# Designing an antibody Fv against ribosomal protein bS16

The target is bS16, a protein of the small ribosomal subunit, from Candidatus Peregrinibacteria. The sequence shown may cover just one domain of it.

Target: MLVIRLSRTGRRNQPKYRIVVAEKDAPIKGKFIEVVGHYIPISSPKVFEAKKERIEYWISVGAKPSDTVAVLLKNHMQYPGIEAYIQPRSKQRKSKKAQAAEAKAQAA

Starting Fv: VH: QVQLQQPGAELVKPGASVRLSCKASGYTFTNYAIYWVRQRPGQGLQSIGGIIPLIGYTNFNERFKTKATLTVDKSSSIAYLQLNSLTSEDSAVYYCTRGGSGVLLGRKDYWGQGTLVTVSA VL: DIQMTQTTSSLSASLGDRVTISCRASQDVSKLLNWYQQKPDGTVKLLIYYSSNLYSGVSSRFSGSGSGTDYSLTIKNLEQEDIATYFCQQDYGDIYTFGGGTKLEIK

Backbone model:
Amino acid sequence: MLVIRLSRTGRRNQPKYRIVVAEKDAPIKGKFIEVVGHYIPISSPKVFEAKKERIEYWISVGAKPSDTVAVLLKNHMQYPGIEAYIQPRSKQRKSKKAQAAEAKAQAA
Amino acid sequence: QVQLQQPGAELVKPGASVRLSCKASGYTFTNYAIYWVRQRPGQGLQSIGGIIPLIGYTNFNERFKTKATLTVDKSSSIAYLQLNSLTSEDSAVYYCTRGGSGVLLGRKDYWGQGTLVTVSA
Amino acid sequence: DIQMTQTTSSLSASLGDRVTISCRASQDVSKLLNWYQQKPDGTVKLLIYYSSNLYSGVSSRFSGSGSGTDYSLTIKNLEQEDIATYFCQQDYGDIYTFGGGTKLEIK
Repeated sequence: MLVIRLSRTGRRNQPKYRIVVAEKDAPIKGKFIEVVGHYIPISSPKVFEAKKERIEYWISVGAKPSDTVAVLLKNHMQYPGIEAYIQPRSKQRKSKKAQAAEAKAQAA
Repeated sequence: QVQLQQPGAELVKPGASVRLSCKASGYTFTNYAIYWVRQRPGQGLQSIGGIIPLIGYTNFNERFKTKATLTVDKSSSIAYLQLNSLTSEDSAVYYCTRGGSGVLLGRKDYWGQGTLVTVSA
Repeated sequence: DIQMTQTTSSLSASLGDRVTISCRASQDVSKLLNWYQQKPDGTVKLLIYYSSNLYSGVSSRFSGSGSGTDYSLTIKNLEQEDIATYFCQQDYGDIYTFGGGTKLEIK
């Protein structure tokens, strides 16, 4: 199965990512089929560059975006229907704020 | 008009191989995946696998990895399913189908009419 | 592989009825679920994709719903042309699997 995922290229404390199409079972830093974008979360301004037409092509032929890539496409491109690839809230960890609020409520 | 043309029937002997064709027209062949689906008599639909015509990438249901081979001829817009070492268990209708465009348009929006493969001694 | 179960293999109804066909996945498929109609002559057509979206050209008498593991197809104002077998299919997993089908007959 083909996937669309992040491949880290930055050094320690400088996370930089390529958005790549690759075989699901290939090593994350291994071979890939195509680079379809770049993501630099720590830059100012943040860099998110996506080749929209290439991403649409690969999705249409069966490549599955990772949960992380799907969130990026939703947030930065408002990509229609990408929510299908985002894990439901019930399976996601609660935020640190929500966890702290629950702990405070239980202690009272 | 999107069409996937398949021959109506193939009669083959046990132990032989057969190559089923699926001729696509009315769209850009290399922009869509082609999937193959089997239906044995009185049974449901069973995925065989798919191919990305542009690059020849294939993905199979595990049970078909040794039974089936998927290829394309990009210049003629034809997808092929080859079935090897045929037995009576392989007698079925074999459909080709096109993957949909975009994430919300569905994966199999056009279907061929199917080829009836009969394996008979 | 993700197993798709259509518990009802055959369903009888009268013209004008509303019928509902159920489909259950062995795990959450995130609404990546499609419905197909197979006519008695073998013709297969896409009806519904992404759980609830009506495919272009399909009658509004068809509707889909569901999320997680539980999905359904509803046909209202049943007509003779609706005699068919209905299949659900997930496209969440590595291999896209179908339900066993539900054959709809008119009384």

The site takes in a helix bearing Y57, W58, S60 and V61, a second helical stretch with A84 and Y85, and nearby strands and loops that supply M1, L2, E23, K24, K64 and G81. Numbering is sequential along each chain, with no antibody scheme applied, and binder positions are marked VH or VL.

All structures here are models, and every effect on binding is a computational judgment of the modelled interface, with nothing measured. Each trial alters the current lead, initially the starting Fv, and is compared with it.

## 1. VL D94L

VL D94L is predicted to bind far more weakly. The original CDR-L3 aspartate rests against target M1 and forms a salt bridge with target K24. Leucine could suit methionine but cannot pair with lysine, so a polar partner may be needed here. The variant has no reliable placement on the target and is dropped.

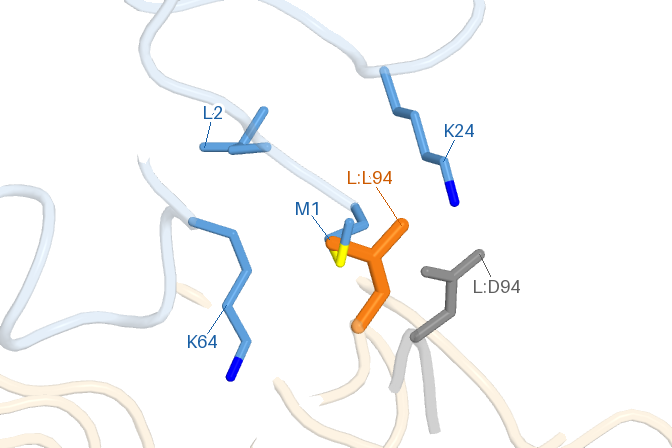
VL D94L overlaid on the earlier pose near target M1, L2, K24 and K64, with the old side chain gray, the new one orange and target residues blue. Here and below, any dashes link polar atoms that lie close in one sampled model; the text goes by what most predictions agree on, which may be fewer bonds.

## 2. VL Y50F

The calculation favors VL Y50F, which becomes the current lead. This CDR-L2 ring lies against target A84 with or without its hydroxyl, a reasonable match for alanine's methyl group. VL S30 gains contact with target A84, while VL Y96 loses contact with target K64. The benefit may come from this resettling of the interface.

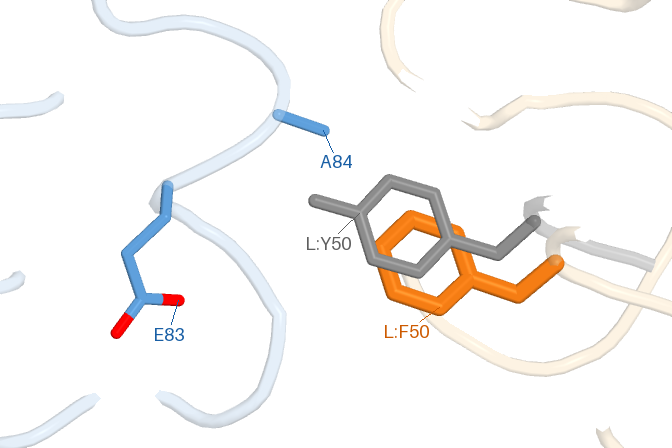
VL Y50F beside target E83 and A84.

## 3. VH S101N

VH S101N is strongly disfavored by the calculation and is set aside. The CDR-H3 serine only grazes target S60, yet asparagine leaves the complex without a dependable model. A larger side chain may disturb the loop's approach to the helix.

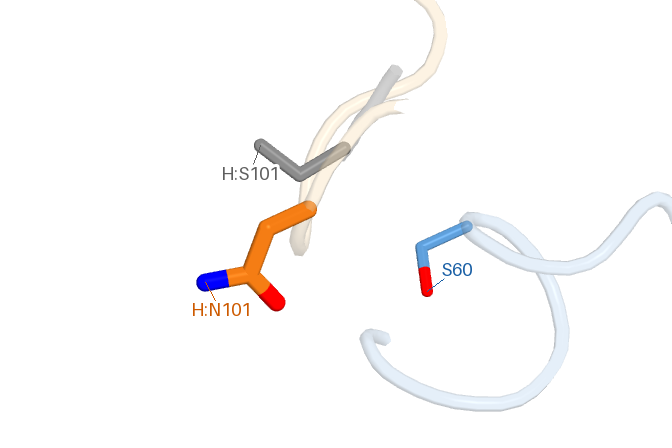
VH S101N next to target S60.

## 4. VH V103S

With VH V103S, predicted binding is much weaker, and the lead stands. The CDR-H3 valine nestles against target I59, Y79, G81 and Y85, a largely nonpolar patch. Serine is smaller and polar, so it probably covers this surface poorly. The variant's position on the target is uncertain.

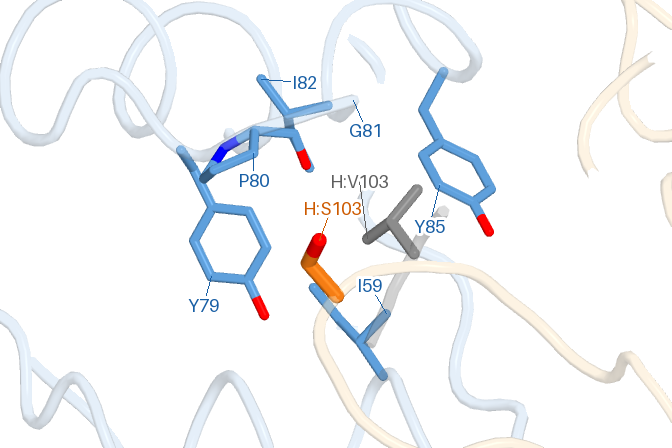
VH V103S overlaid on the earlier pose among target I59, Y79, P80, G81, I82 and Y85.

## 5. VL G93S

The calculation heavily disfavors VL G93S, so glycine stays. This CDR-L3 residue has only marginal contact with target K64, too little to explain why the serine variant lacks a convincing fit. The loop may need a backbone shape that glycine adopts more easily.

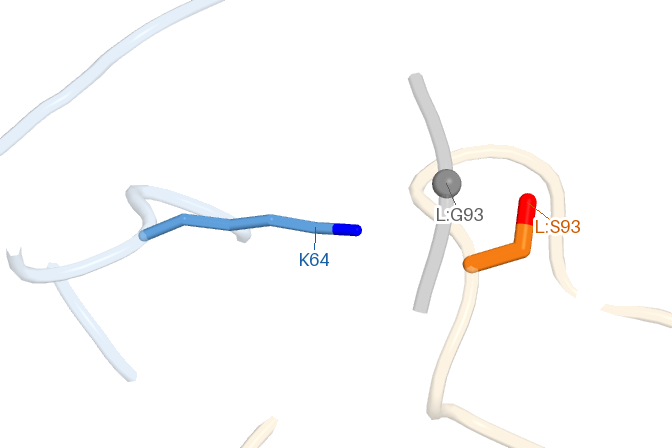
VL G93S near target K64.

## 6. VL D94S

VL D94S is expected to bind much more weakly and is discarded. In the current lead, the aspartate touches target M1, although the starting salt bridge to target K24 is not evident. Serine, like leucine, gives no trustworthy complex. Polarity alone therefore seems insufficient, and the carboxylate may matter for its charge or for shaping the loop.

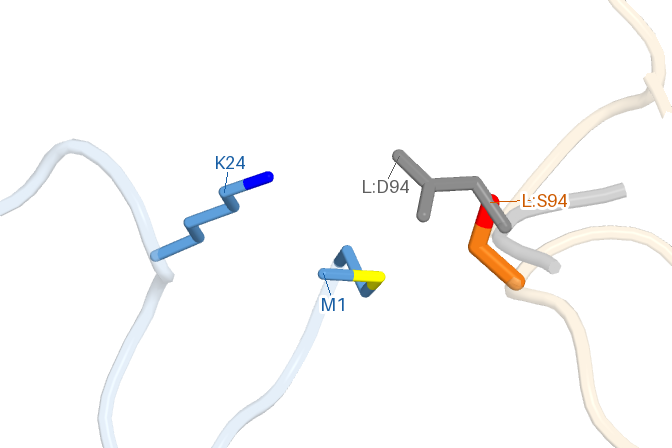
VL D94S with target M1 and K24.

## 7. VH Y35F

Predicted binding falls sharply with VH Y35F, which is not kept. The CDR-H1 tyrosine just brushes target V61, and removing its hydroxyl leaves the binding arrangement unresolved. That faint contact does not account for the result, but a polar tip may be useful here.

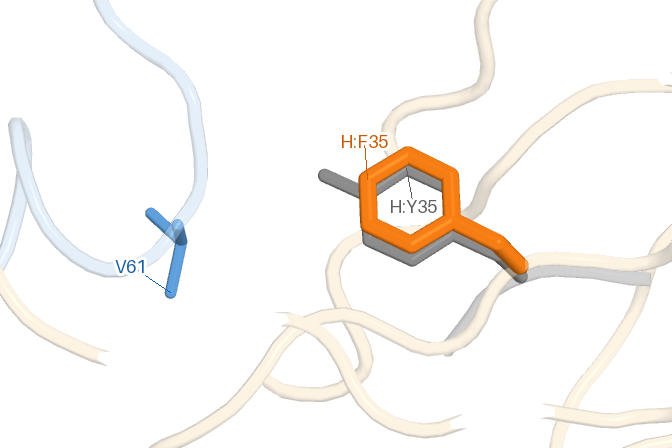
VH Y35F near target V61.

## 8. VH I52D

VH I52D is strongly disfavored by the calculation, and isoleucine remains. In CDR-H2 it makes a hydrophobic contact with target V61. Aspartate would bring a charge to that nonpolar surface, probably at a cost in lost hydration, and the variant cannot be placed reliably.

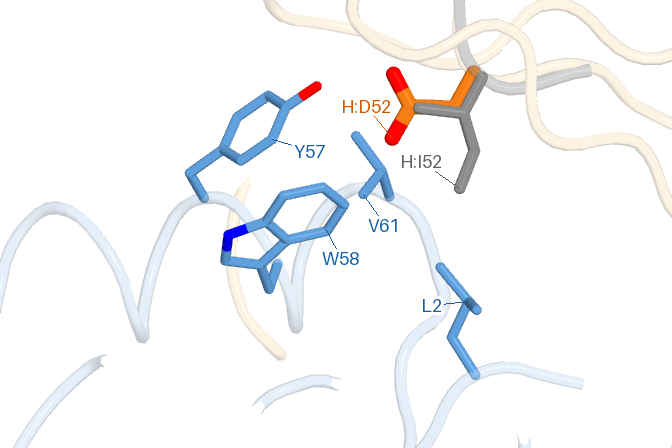
VH I52D overlaid on the earlier pose by target L2, Y57, W58 and V61.

## 9. VH I52F/R107T

The pair VH I52F/R107T is predicted to bind far more weakly, and neither substitution is retained. In the lead, VH I52 leans on target V61. VH R107, in CDR-H3, hydrogen-bonds to the backbone of target I59 and S60 while lying near the similarly charged target K64.

Phenylalanine may be too bulky, and threonine is probably too short for those bonds. With both changed and no dependable model, their effects cannot be separated.

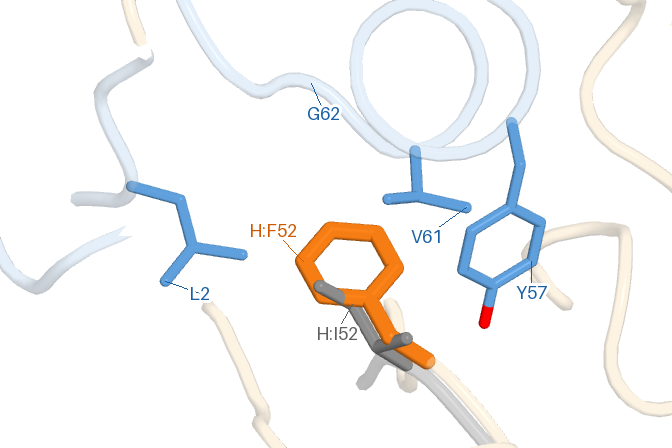
VH I52F with target L2, Y57, V61 and G62.

## 10. VH G100E

For VH G100E, the calculation points to much weaker binding, so the lead is unchanged. The CDR-H3 glycine skims target S60, and the glutamate variant finds no convincing fit. A long, charged side chain may crowd the helix or alter the loop's conformation.

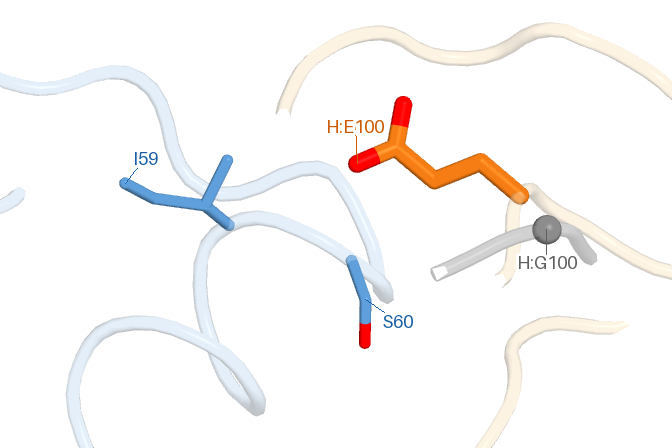
VH G100E beside target I59 and S60.

## 11. VH I52R

VH I52R is heavily disfavored by the calculation and goes no further. Arginine replaces the compact hydrophobic partner of target V61, and the complex is again poorly defined. Together with the aspartate result, this suggests that neither charge suits the position.

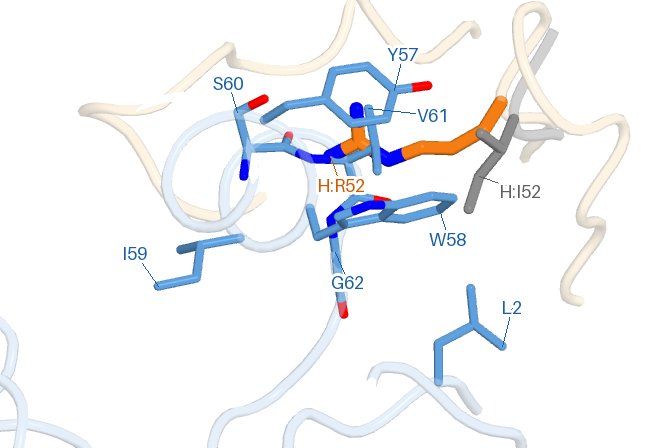
VH I52R overlaid on the earlier pose alongside target L2 and Y57 through G62.

## 12. VH Y57F/S101T

Much weaker binding is predicted for VH Y57F/S101T, which is dropped. VH Y57, in CDR-H2, lies against target M1, L2 and E23 and hydrogen-bonds to E23 and the M1 backbone. Phenylalanine keeps the ring but lacks the hydroxyl, while threonine adds a branch where VH S101 grazes target S60. Either could explain the absence of a reliable complex.

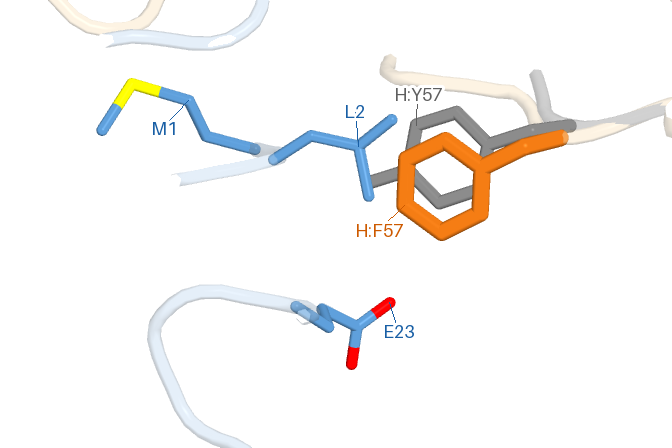
VH Y57F with target M1, L2 and E23.

## 13. VH Y57I/S101K

The calculation also strongly disfavors VH Y57I/S101K, leaving the lead in place. Isoleucine removes both the ring and the hydroxyl that engage target M1, L2 and E23, and lysine introduces length and charge beside target S60. No clear binding arrangement emerges. Because enlarging VH S101 is disfavored on its own in trial 3, neither pair isolates the value of VH Y57.

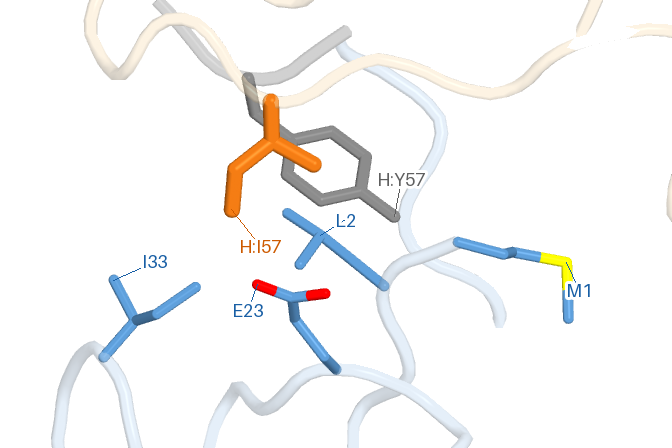
VH Y57I with target M1, L2, E23 and I33.

## 14. VH R107N

VH R107N is predicted to bind about as tightly as the current lead and is not adopted. Arginine's hydrogen bonds to the backbone of target I59 and S60 disappear, and asparagine makes no persistent target contact. VL F50 gains contact with target G81. That contact, or relief of repulsion from target K64, may offset the lost bonds.

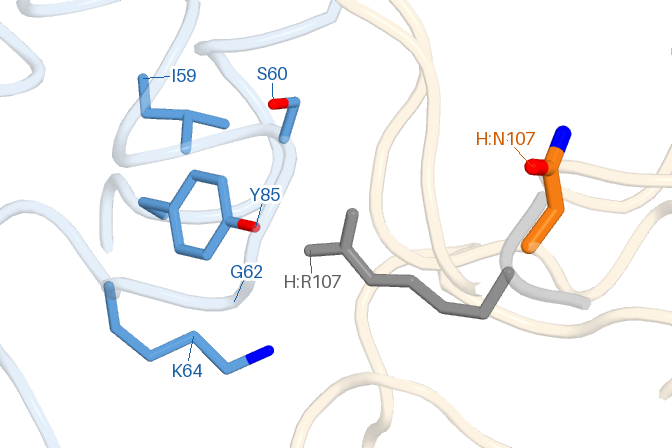
VH R107N with target I59, S60, G62, K64 and Y85.

## 15. VL Y92K

VL Y92K is predicted to bind more tightly and becomes the current lead. The CDR-L3 tyrosine only glances off target K64 and A84, whereas lysine hydrogen-bonds to the A84 backbone. Its flexible chain and terminal amine are well suited to reaching a carbonyl oxygen, which plausibly explains the gain.

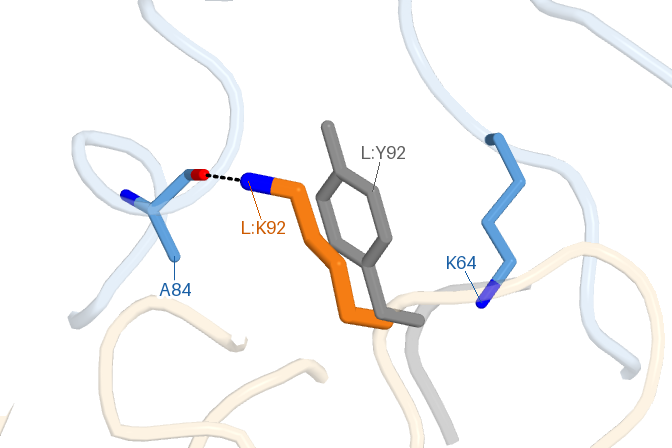
VL Y92K near target K64 and A84.

## 16. VH Y35K with VL F50Y

The combination of VH Y35K and VL F50Y is favored by the calculation, and both carry forward. VH Y35 lightly touches target V61 and G62, while the lysine has no lasting target contact. VL F50 lies against target G81, and the restored tyrosine covers both G81 and A84.

Elsewhere, VH I52 gains contact with target W58, VH S101 forms a backbone-to-backbone hydrogen bond with target S60, and VL D91 forms a salt bridge with target K64. VH L104 loses contact with target G81. The benefit may lie in this reseating, and neither substitution can be credited alone. Lysine's acceptance at VH 35, where phenylalanine is disfavored, is consistent with a preference for a polar tip.

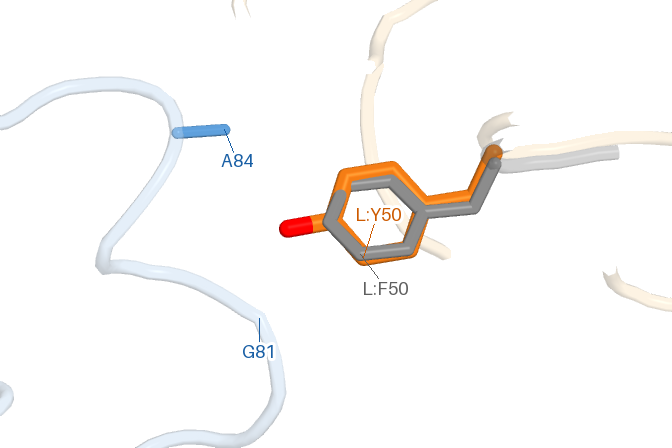
VL F50Y beside target G81 and A84.

## The resulting design

The best design is the lead from trial 16, which differs from the start by VH Y35K and VL Y92K. It is predicted to bind far more tightly than the starting Fv, with moderate confidence in the modelled interface.

Final Fv: VH: QVQLQQPGAELVKPGASVRLSCKASGYTFTNYAIKWVRQRPGQGLQSIGGIIPLIGYTNFNERFKTKATLTVDKSSSIAYLQLNSLTSEDSAVYYCTRGGSGVLLGRKDYWGQGTLVTVSA VL: DIQMTQTTSSLSASLGDRVTISCRASQDVSKLLNWYQQKPDGTVKLLIYYSSNLYSGVSSRFSGSGSGTDYSLTIKNLEQEDIATYFCQQDKGDIYTFGGGTKLEIK

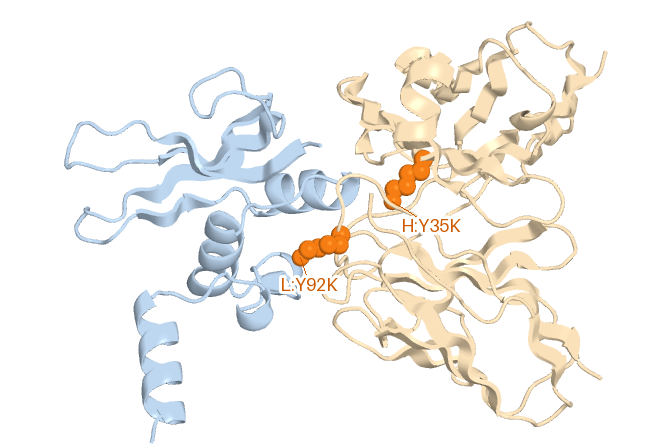
The whole final complex, with the target pale blue, the binder pale orange and side chains that differ from the start as orange spheres.

## What the predictions favor against bS16

The predictions favor nonpolar cover for the target helix, with VH I52 on W58 and V61, supported by VH A33, L54 and I55. In CDR-H3, they favor hydrophobic VH V103 near target G81 and small residues at VH 100 and 101 near target S60. VH Y57 supplies a ring and hydrogen bonds at target M1 and E23, though it is never tested alone.

In the light chain, the models pair acidic VL D94 and D91 with target K24 and K64, respectively. They favor lysine at VL 92 for the target A84 backbone and accept either tyrosine or phenylalanine at VL 50, depending on context.

The changes to avoid, by these calculations, are charge at VH 52, serine at VH 103, phenylalanine at VH 35, loss of the VL D94 carboxylate, and added bulk at VH G100, VH S101 or VL G93. Even positions with little target contact can be sensitive, while the hydrogen bonds of VH R107 appear dispensable.